Client: The target is a tetratricopeptide repeat domain protein from Cytophagales: MTTLTNPSYIKNNIMKNNKAKLSRSHQAIILMQQAKQLFESNNYNEAIQYYTRVIDLGTTLNNLAYTLYMRGCTYEAVGNIEEACIDWNEAQKLNIVHSLGVDFVEEALSKYQVN

The starting minibinder is: SSSVSVFAFNGEDGSISVMAFTGRSYVELFIDAEGLSREERREVARRAAKIVERAVRELEAARA

In silico complex, binder last:
Amino acid sequence: MTTLTNPSYIKNNIMKNNKAKLSRSHQAIILMQQAKQLFESNNYNEAIQYYTRVIDLGTTLNNLAYTLYMRGCTYEAVGNIEEACIDWNEAQKLNIVHSLGVDFVEEALSKYQVN
Amino acid sequence: SSSVSVFAFNGEDGSISVMAFTGRSYVELFIDAEGLSREERREVARRAAKIVERAVRELEAARA
Repeated sequence: MTTLTNPSYIKNNIMKNNKAKLSRSHQAIILMQQAKQLFESNNYNEAIQYYTRVIDLGTTLNNLAYTLYMRGCTYEAVGNIEEACIDWNEAQKLNIVHSLGVDFVEEALSKYQVN
Repeated sequence: SSSVSVFAFNGEDGSISVMAFTGRSYVELFIDAEGLSREERREVARRAAKIVERAVRELEAARA
């Protein structure tokens, strides 16, 4: 993972060398990028597998929230709306305080809420 | 095509993090946002998202 631009962040994060945590975070990012490529190629079943690997890896909350949101979008793309909503609800629980991705998740859920 | 994923998060320490990535490039920005109101944090995140998205697009262009 490469971090840029904020001088305070650069100093703090470069000096924090938690190899095990950083390695897992790097692995998650690689899997997320591979899943994104599969999603963009309409290889949805494979994308789901890669997003699932990110979830199973035990990565950061940010990566987890993003990945649940995207696996939900991928389930939606193949017509599995119930699975999509399960993932989006989980992302909302993790992420309601922590991200602009909450807006994406609320938007996604609103498409299928009856009330 | 290489769409850019852009997401922003509030950190437990009062920071804002914004990630942007494609299948090949990843950029993350952390911003000390101590003391900012909820509305100010939202605006900072929105502006930061534009910055990192452009950074990723320029890196992709350099790789092409």

Consultant: All structures and binding effects here are predictions from evaluating modelled interfaces, not measurements.

Client: What happens when the binder's serine 3 goes to lysine and phenylalanine 30 to valine?

Consultant: The ranking is essentially unchanged, so the starting design remains the reference. Loop residue Ser3 hydrogen-bonds to the target's Lys36 and Glu40. Lys3 does so only through its backbone, while the binder's Ser2 picks up Glu40, perhaps compensating. Position 30 has no consistent target contact either way.

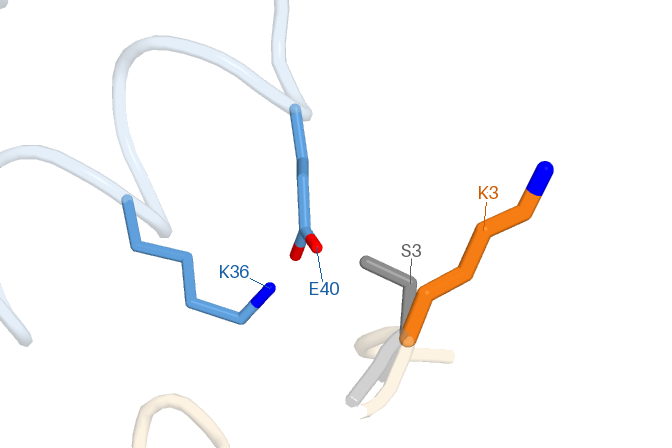
Serine 3 to lysine near Lys36 and Glu40, with the old side chain gray, the new one orange and target residues blue. Dashes in these pictures mark polar contacts in a single prediction; the text follows the consensus of the predictions, so the two can differ.

Client: And phenylalanine 9 to histidine, asparagine 10 to tyrosine and phenylalanine 21 to tyrosine?

Consultant: The calculation strongly disfavors them, and finds no reliable binding arrangement. In the reference, Phe9 on the first strand rests against the target's Asn62, Asn10 grazes Val97 and His98, and Phe21 on the second strand covers Met32, Lys36 and Tyr66. Making both phenylalanines more polar may be costly, but no mutation is isolated.

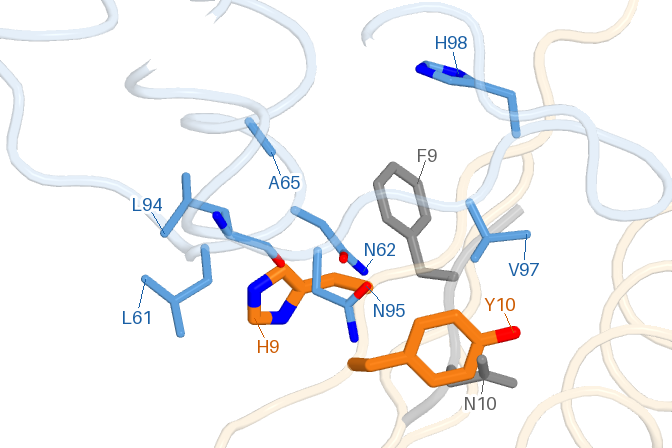
Phenylalanine 9 to histidine and asparagine 10 to tyrosine, near the target's Asn62, Val97 and His98.

Client: What about alanine 8 to glutamine, serine 25 to histidine and phenylalanine 30 to tyrosine?

Consultant: This variant ranks far worse, with its placement uncertain. Ala8 lies beside the target's His98, Ser99 and Leu100, where a longer side chain might not fit. Ser25 bonds to the target's Gln33 through its backbone, which histidine could in principle also do.

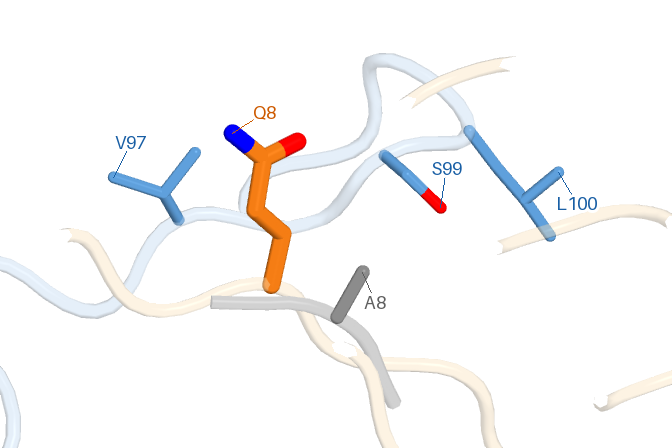
Alanine 8 to glutamine, beside the target's Val97, Ser99 and Leu100.

Client: How do glycine 23 to serine and alanine 49 to glycine fare?

Consultant: They are favored, and the variant becomes the reference. Loop position 23 brushes the target's Gln33, Lys36 and Gln37 both before and after, while Gly49 in the helix gains a marginal contact with Leu100. Such small differences do not explain the gain.

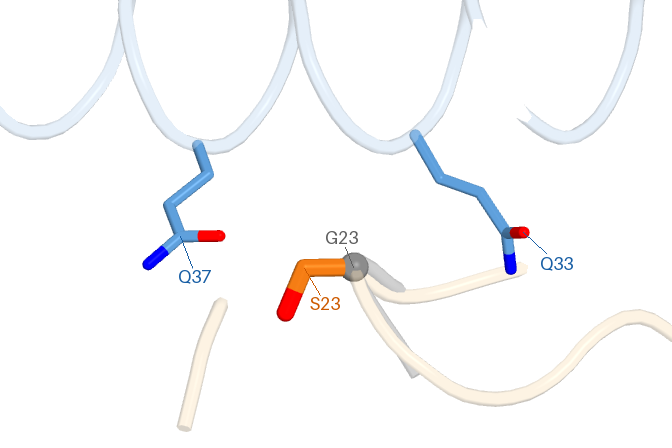
Glycine 23 to serine, near the target's Gln33 and Gln37.

Client: Suppose serine 5 goes to alanine, alanine 8 to valine and serine 23 to leucine?

Consultant: The result is much worse, with no dependable docking. Alanine lacks the hydroxyl with which Ser5, on the first strand, bonds to the target's Lys36. Branched valine might also disturb Ala8's backbone bond to the target's Ser99, and leucine adds bulk to the loop. Any of these could contribute.

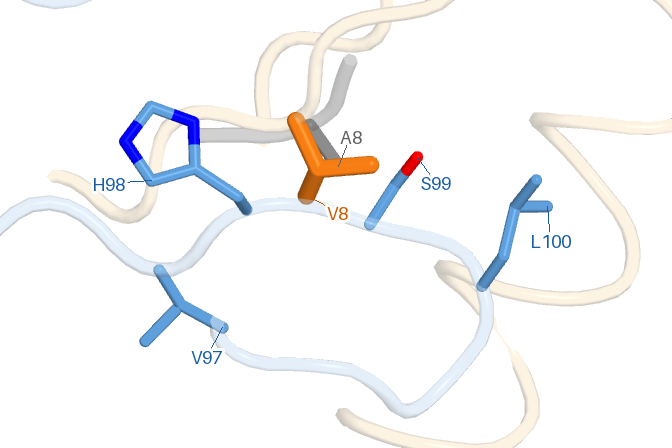
Alanine 8 to valine, overlaid on the earlier pose near the target's Val97, His98 and Ser99.

Client: What about serine 5 to aspartate, methionine 19 to alanine and phenylalanine 21 to leucine?

Consultant: The calculation favors this set, and all three carry forward. Where Ser5 offered a hydrogen bond, Asp5 forms a salt bridge with the target's Lys36 and also bonds to Tyr66. Leu21 keeps Met32 and Lys36 but trades Tyr66 for Gln33, and position 19 touches the target only lightly either way. The charge pairing is a plausible reason, though the three share the credit.

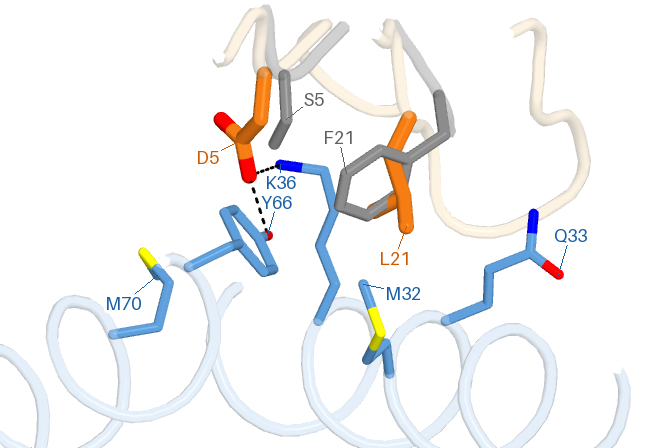
Phenylalanine 21 to leucine and serine 5 to aspartate, by the target's Met32, Lys36 and Tyr66.

Client: And aspartate 5 to glutamate, glutamate 12 to phenylalanine and arginine 24 to isoleucine?

Consultant: These are heavily disfavored, leaving no trustworthy pose. Glutamate keeps the charge, but its extra length may spoil the fit to the target's Lys36 and Tyr66. The other mutations put hydrophobic groups on loops that had little target contact, which could also matter.

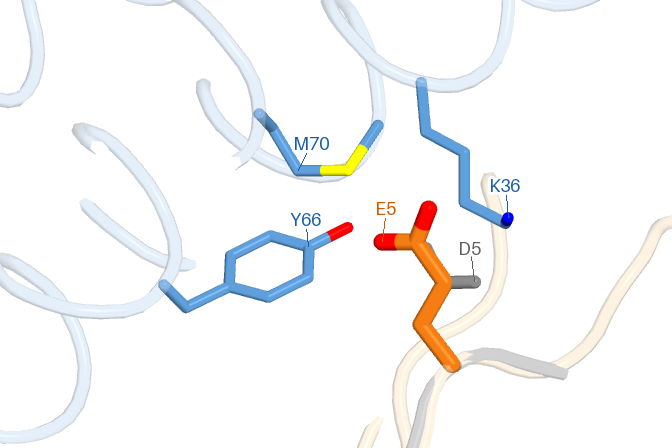
Aspartate 5 to glutamate, overlaid on the earlier pose by the target's Lys36 and Tyr66.

Client: What if aspartate 5 to glutamate comes with phenylalanine 9 to glutamate and isoleucine 16 to glutamate?

Consultant: That ranks far worse too, again without a settled pose. Phe9 had been lying against the target's Leu61 and Asn62. Ile16 had no lasting target contact, so a charge there might instead upset the binder's fold. Glu5 remains suspect, but never appears alone.

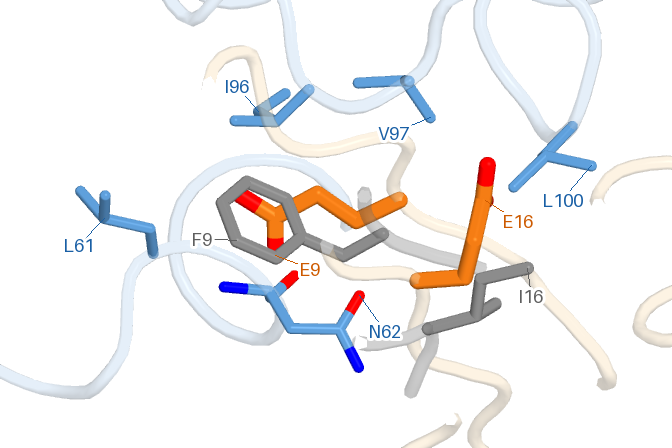
Phenylalanine 9 to glutamate and isoleucine 16 to glutamate, overlaid on the earlier pose near the target's Leu61, Asn62 and Val97.

Client: How about leucine 21 to phenylalanine, arginine 42 to lysine and alanine 45 to aspartate?

Consultant: The variant falls well below the reference, although Phe21 keeps leucine's contacts and adds the target's Tyr66. In the helix, position 42 stays off the interface and Asp45 loses a faint contact with the target's Leu100. The contacts hardly account for so large a drop.

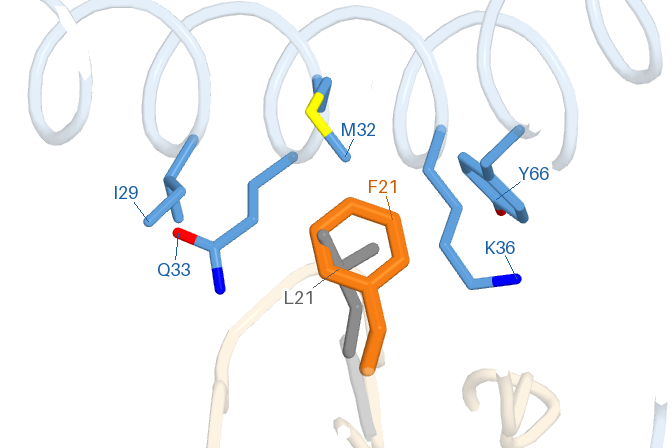
Leucine 21 to phenylalanine, among the target's Met32, Gln33, Lys36 and Tyr66.

Client: What comes of phenylalanine 9 to arginine, serine 17 to glutamate and arginine 63 to leucine?

Consultant: This ranks better and becomes the reference. Arg9 retains the target's Leu61 and Asn62, adds a backbone bond to Asn62, and reaches Leu94, bonding to its backbone. Arginine's long stem and polar tip seem suited to this mixed surface. On the second strand, Glu17 extends serine's hydrogen bonding with Asn62 to backbone bonds and packing. The binder's Leu63 has no stable target contact, while its Tyr26 gains a bond to the target's Asn63. Individual contributions cannot be separated.

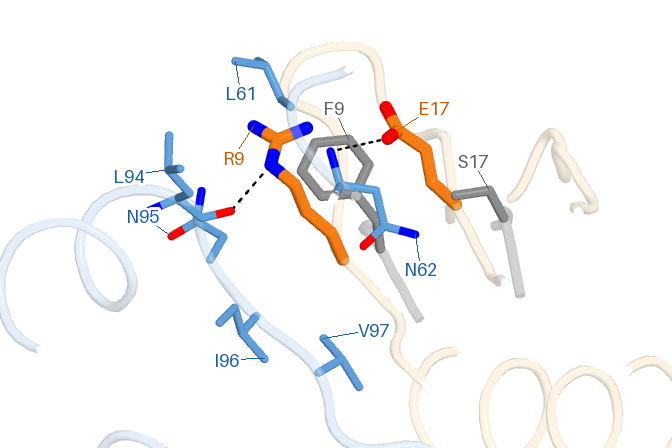
Phenylalanine 9 to arginine and serine 17 to glutamate, near the target's Leu61, Asn62 and Leu94.

Client: And valine 6 to proline with tyrosine 26 to asparagine?

Consultant: The pair is strongly disfavored, and the model cannot place it reliably. Val6 only skims the target's Ser99 and Phe104, but proline removes a backbone hydrogen-bond donor and may distort the first strand. On the third strand, asparagine is probably too short to span the target's Ile29 and Asn63 as Tyr26 does.

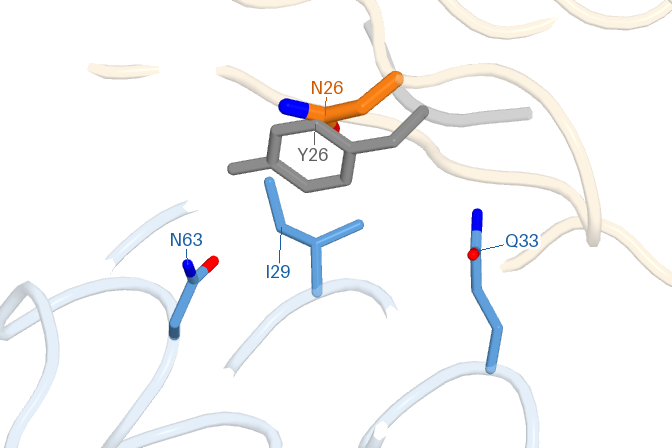
Tyrosine 26 to asparagine, near the target's Ile29 and Asn63.

Client: What about serine 3 to glutamine, glutamate 17 to threonine and tyrosine 26 to isoleucine?

Consultant: It ranks worse. Gln3 keeps only a backbone bond to the target's Lys36, losing Glu40. Thr17 touches Asn62 without bonding to it, and Ile26 holds Ile29 but lets go of Asn63. The backbone bond between the binder's Asn10 and the target's Asn95 also disappears. Lost hydrogen bonds are the likely common thread.

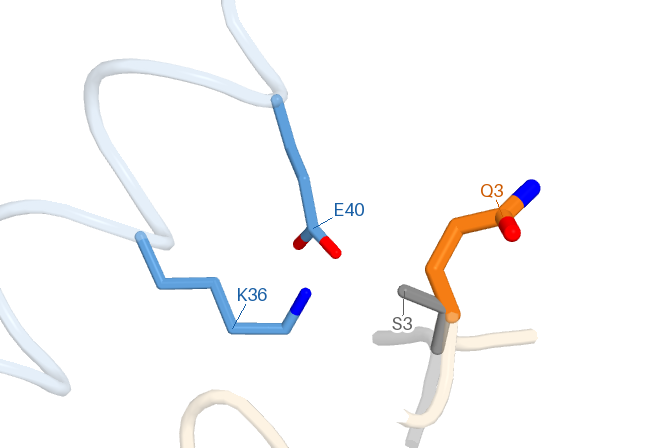
Serine 3 to glutamine, beside the target's Lys36 and Glu40.

Client: How do aspartate 5 to serine, arginine 9 to histidine and alanine 19 to methionine compare?

Consultant: They rank far below the reference. Ser5 reduces the salt bridge with the target's Lys36 to a hydrogen bond and no longer bonds to Tyr66. His9 still bonds to Leu94's backbone but loses its packing there and the bond to Asn62. Met19 gains contact with Tyr66, apparently too little to compensate.

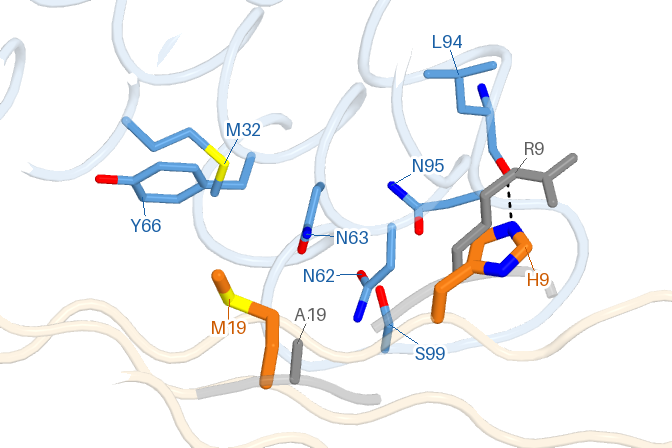
Arginine 9 to histidine and alanine 19 to methionine, near the target's Asn62, Tyr66 and Leu94.

Client: And arginine 9 to glycine, alanine 19 to methionine and leucine 21 to phenylalanine?

Consultant: The calculation disfavors this by a wide margin. Gly9 gives up the target's Leu61 and Leu94 and merely grazes Asn62 and Ile96. Met19 adds little, and Phe21 touches the same residues as Leu21. Losing the arginine is the most visible explanation, though the bulkier second strand may contribute.

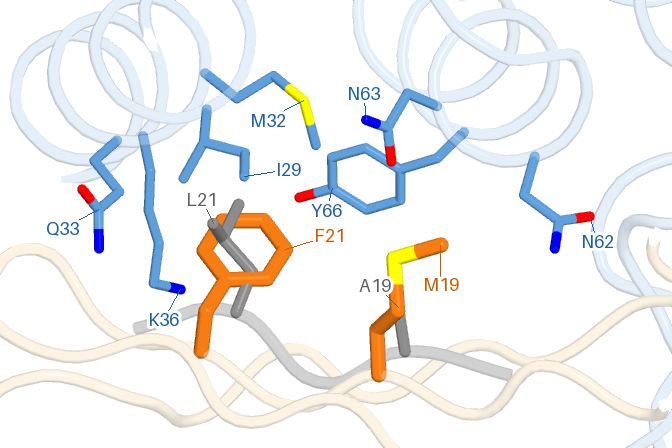
Leucine 21 to phenylalanine and alanine 19 to methionine, near the target's Met32, Asn62 and Tyr66.

Client: What about glutamate 12 to aspartate and threonine 22 to serine?

Consultant: The ranking holds about level, and the reference stays. Both are conservative loop mutations. Position 12 remains peripheral, near the target's Asn95, and Ser22 preserves the bond to Gln33, which comes from the backbone and needs no methyl group.

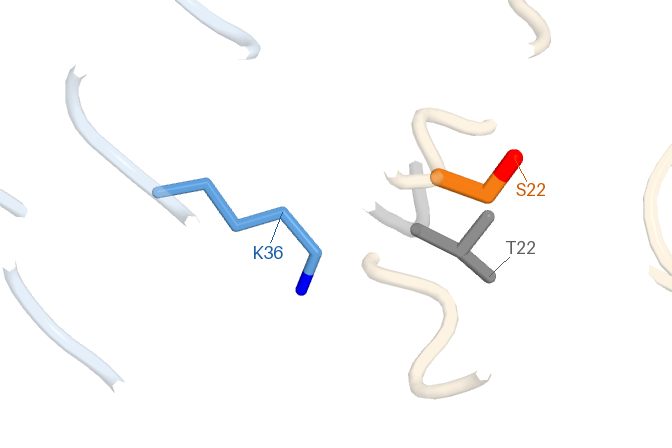
Threonine 22 to serine, near the target's Lys36.

Client: How does phenylalanine 7 to aspartate fare with glycine 49 to aspartate?

Consultant: It ranks much worse, with no convincing pose. Phe7 lies across the target's Asn62, Asn63 and Tyr66, where a small charged group is probably a poor substitute. Asp49 adds bulk and charge where glycine just brushed the target's Ser99.

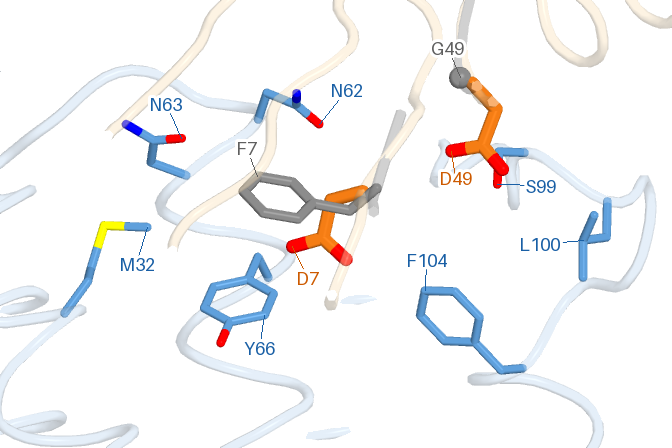
Phenylalanine 7 to aspartate and glycine 49 to aspartate, overlaid on the earlier pose near the target's Asn62, Tyr66 and Ser99.

Client: And phenylalanine 7 to serine with valine 18 to leucine?

Consultant: This is sharply disfavored. Ser7 bonds to the target's Asn62 and still touches Tyr66, but loses the packing on Asn62 and Asn63. Position 18 stays marginal. Both variants lacking Phe7 suffer, suggesting that its broad ring matters.

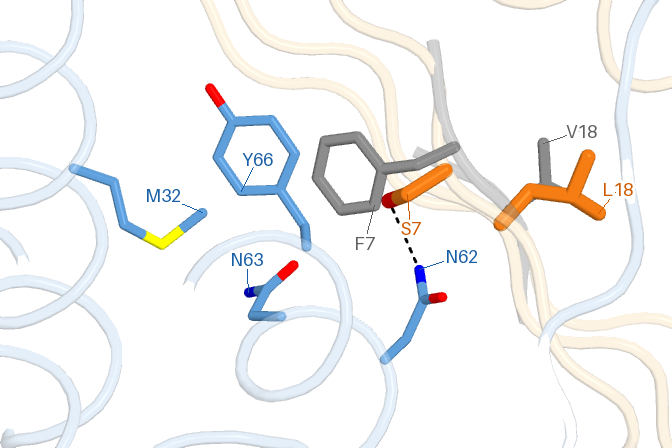
Phenylalanine 7 to serine and valine 18 to leucine, near the target's Asn62, Asn63 and Tyr66.

Client: Which design is best overall?

Consultant: The reference carrying Asp5, Arg9, Glu17, Ala19, Leu21, Ser23, Gly49 and Leu63 ranks far above the start, with a confidently predicted interface: SSSVDVFARNGEDGSIEVAALTSRSYVELFIDAEGLSREERREVARRAGKIVERAVRELEAALA

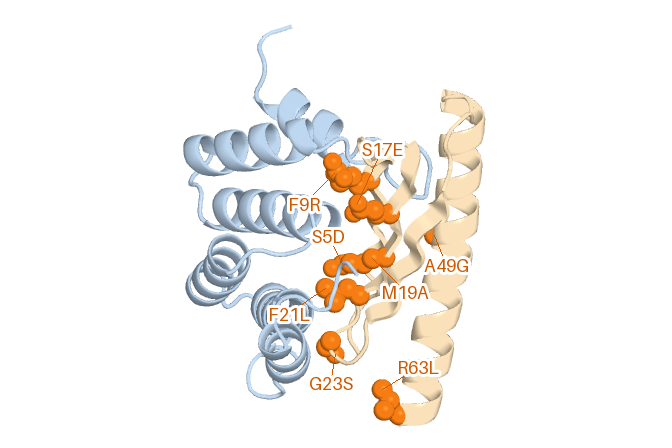
The final complex, with the target pale blue, the binder pale orange and side chains that differ from the start as orange spheres.

Client: So what does this target want from a binder?

Consultant: The predictions favor a sheet whose first strand carries much of the interface: aspartate at 5 for the target's Lys36 and Tyr66, an aromatic ring at 7 across Asn62, Asn63 and Tyr66, and arginine at 9 reaching Leu61 and Leu94. The binder's Ala8 and Asn10 pair backbone to backbone with the target's Val97 and Asn95.

Around that strand, they favor Ser3 bonding to the target's Lys36 and Glu40, Glu17 at Asn62, a small residue at 19, leucine at 21 against Met32, and Tyr26 spanning Ile29 and Asn63. Loop positions 22 and 25 hold Gln33 through their backbones.

They argue against glutamate at 5, proline at 6, small polar residues at 7, larger ones at 8, replacing Arg9 or Tyr26, and aspartate at 45 or 49. Since mutations always come in groups, each preference is an inference.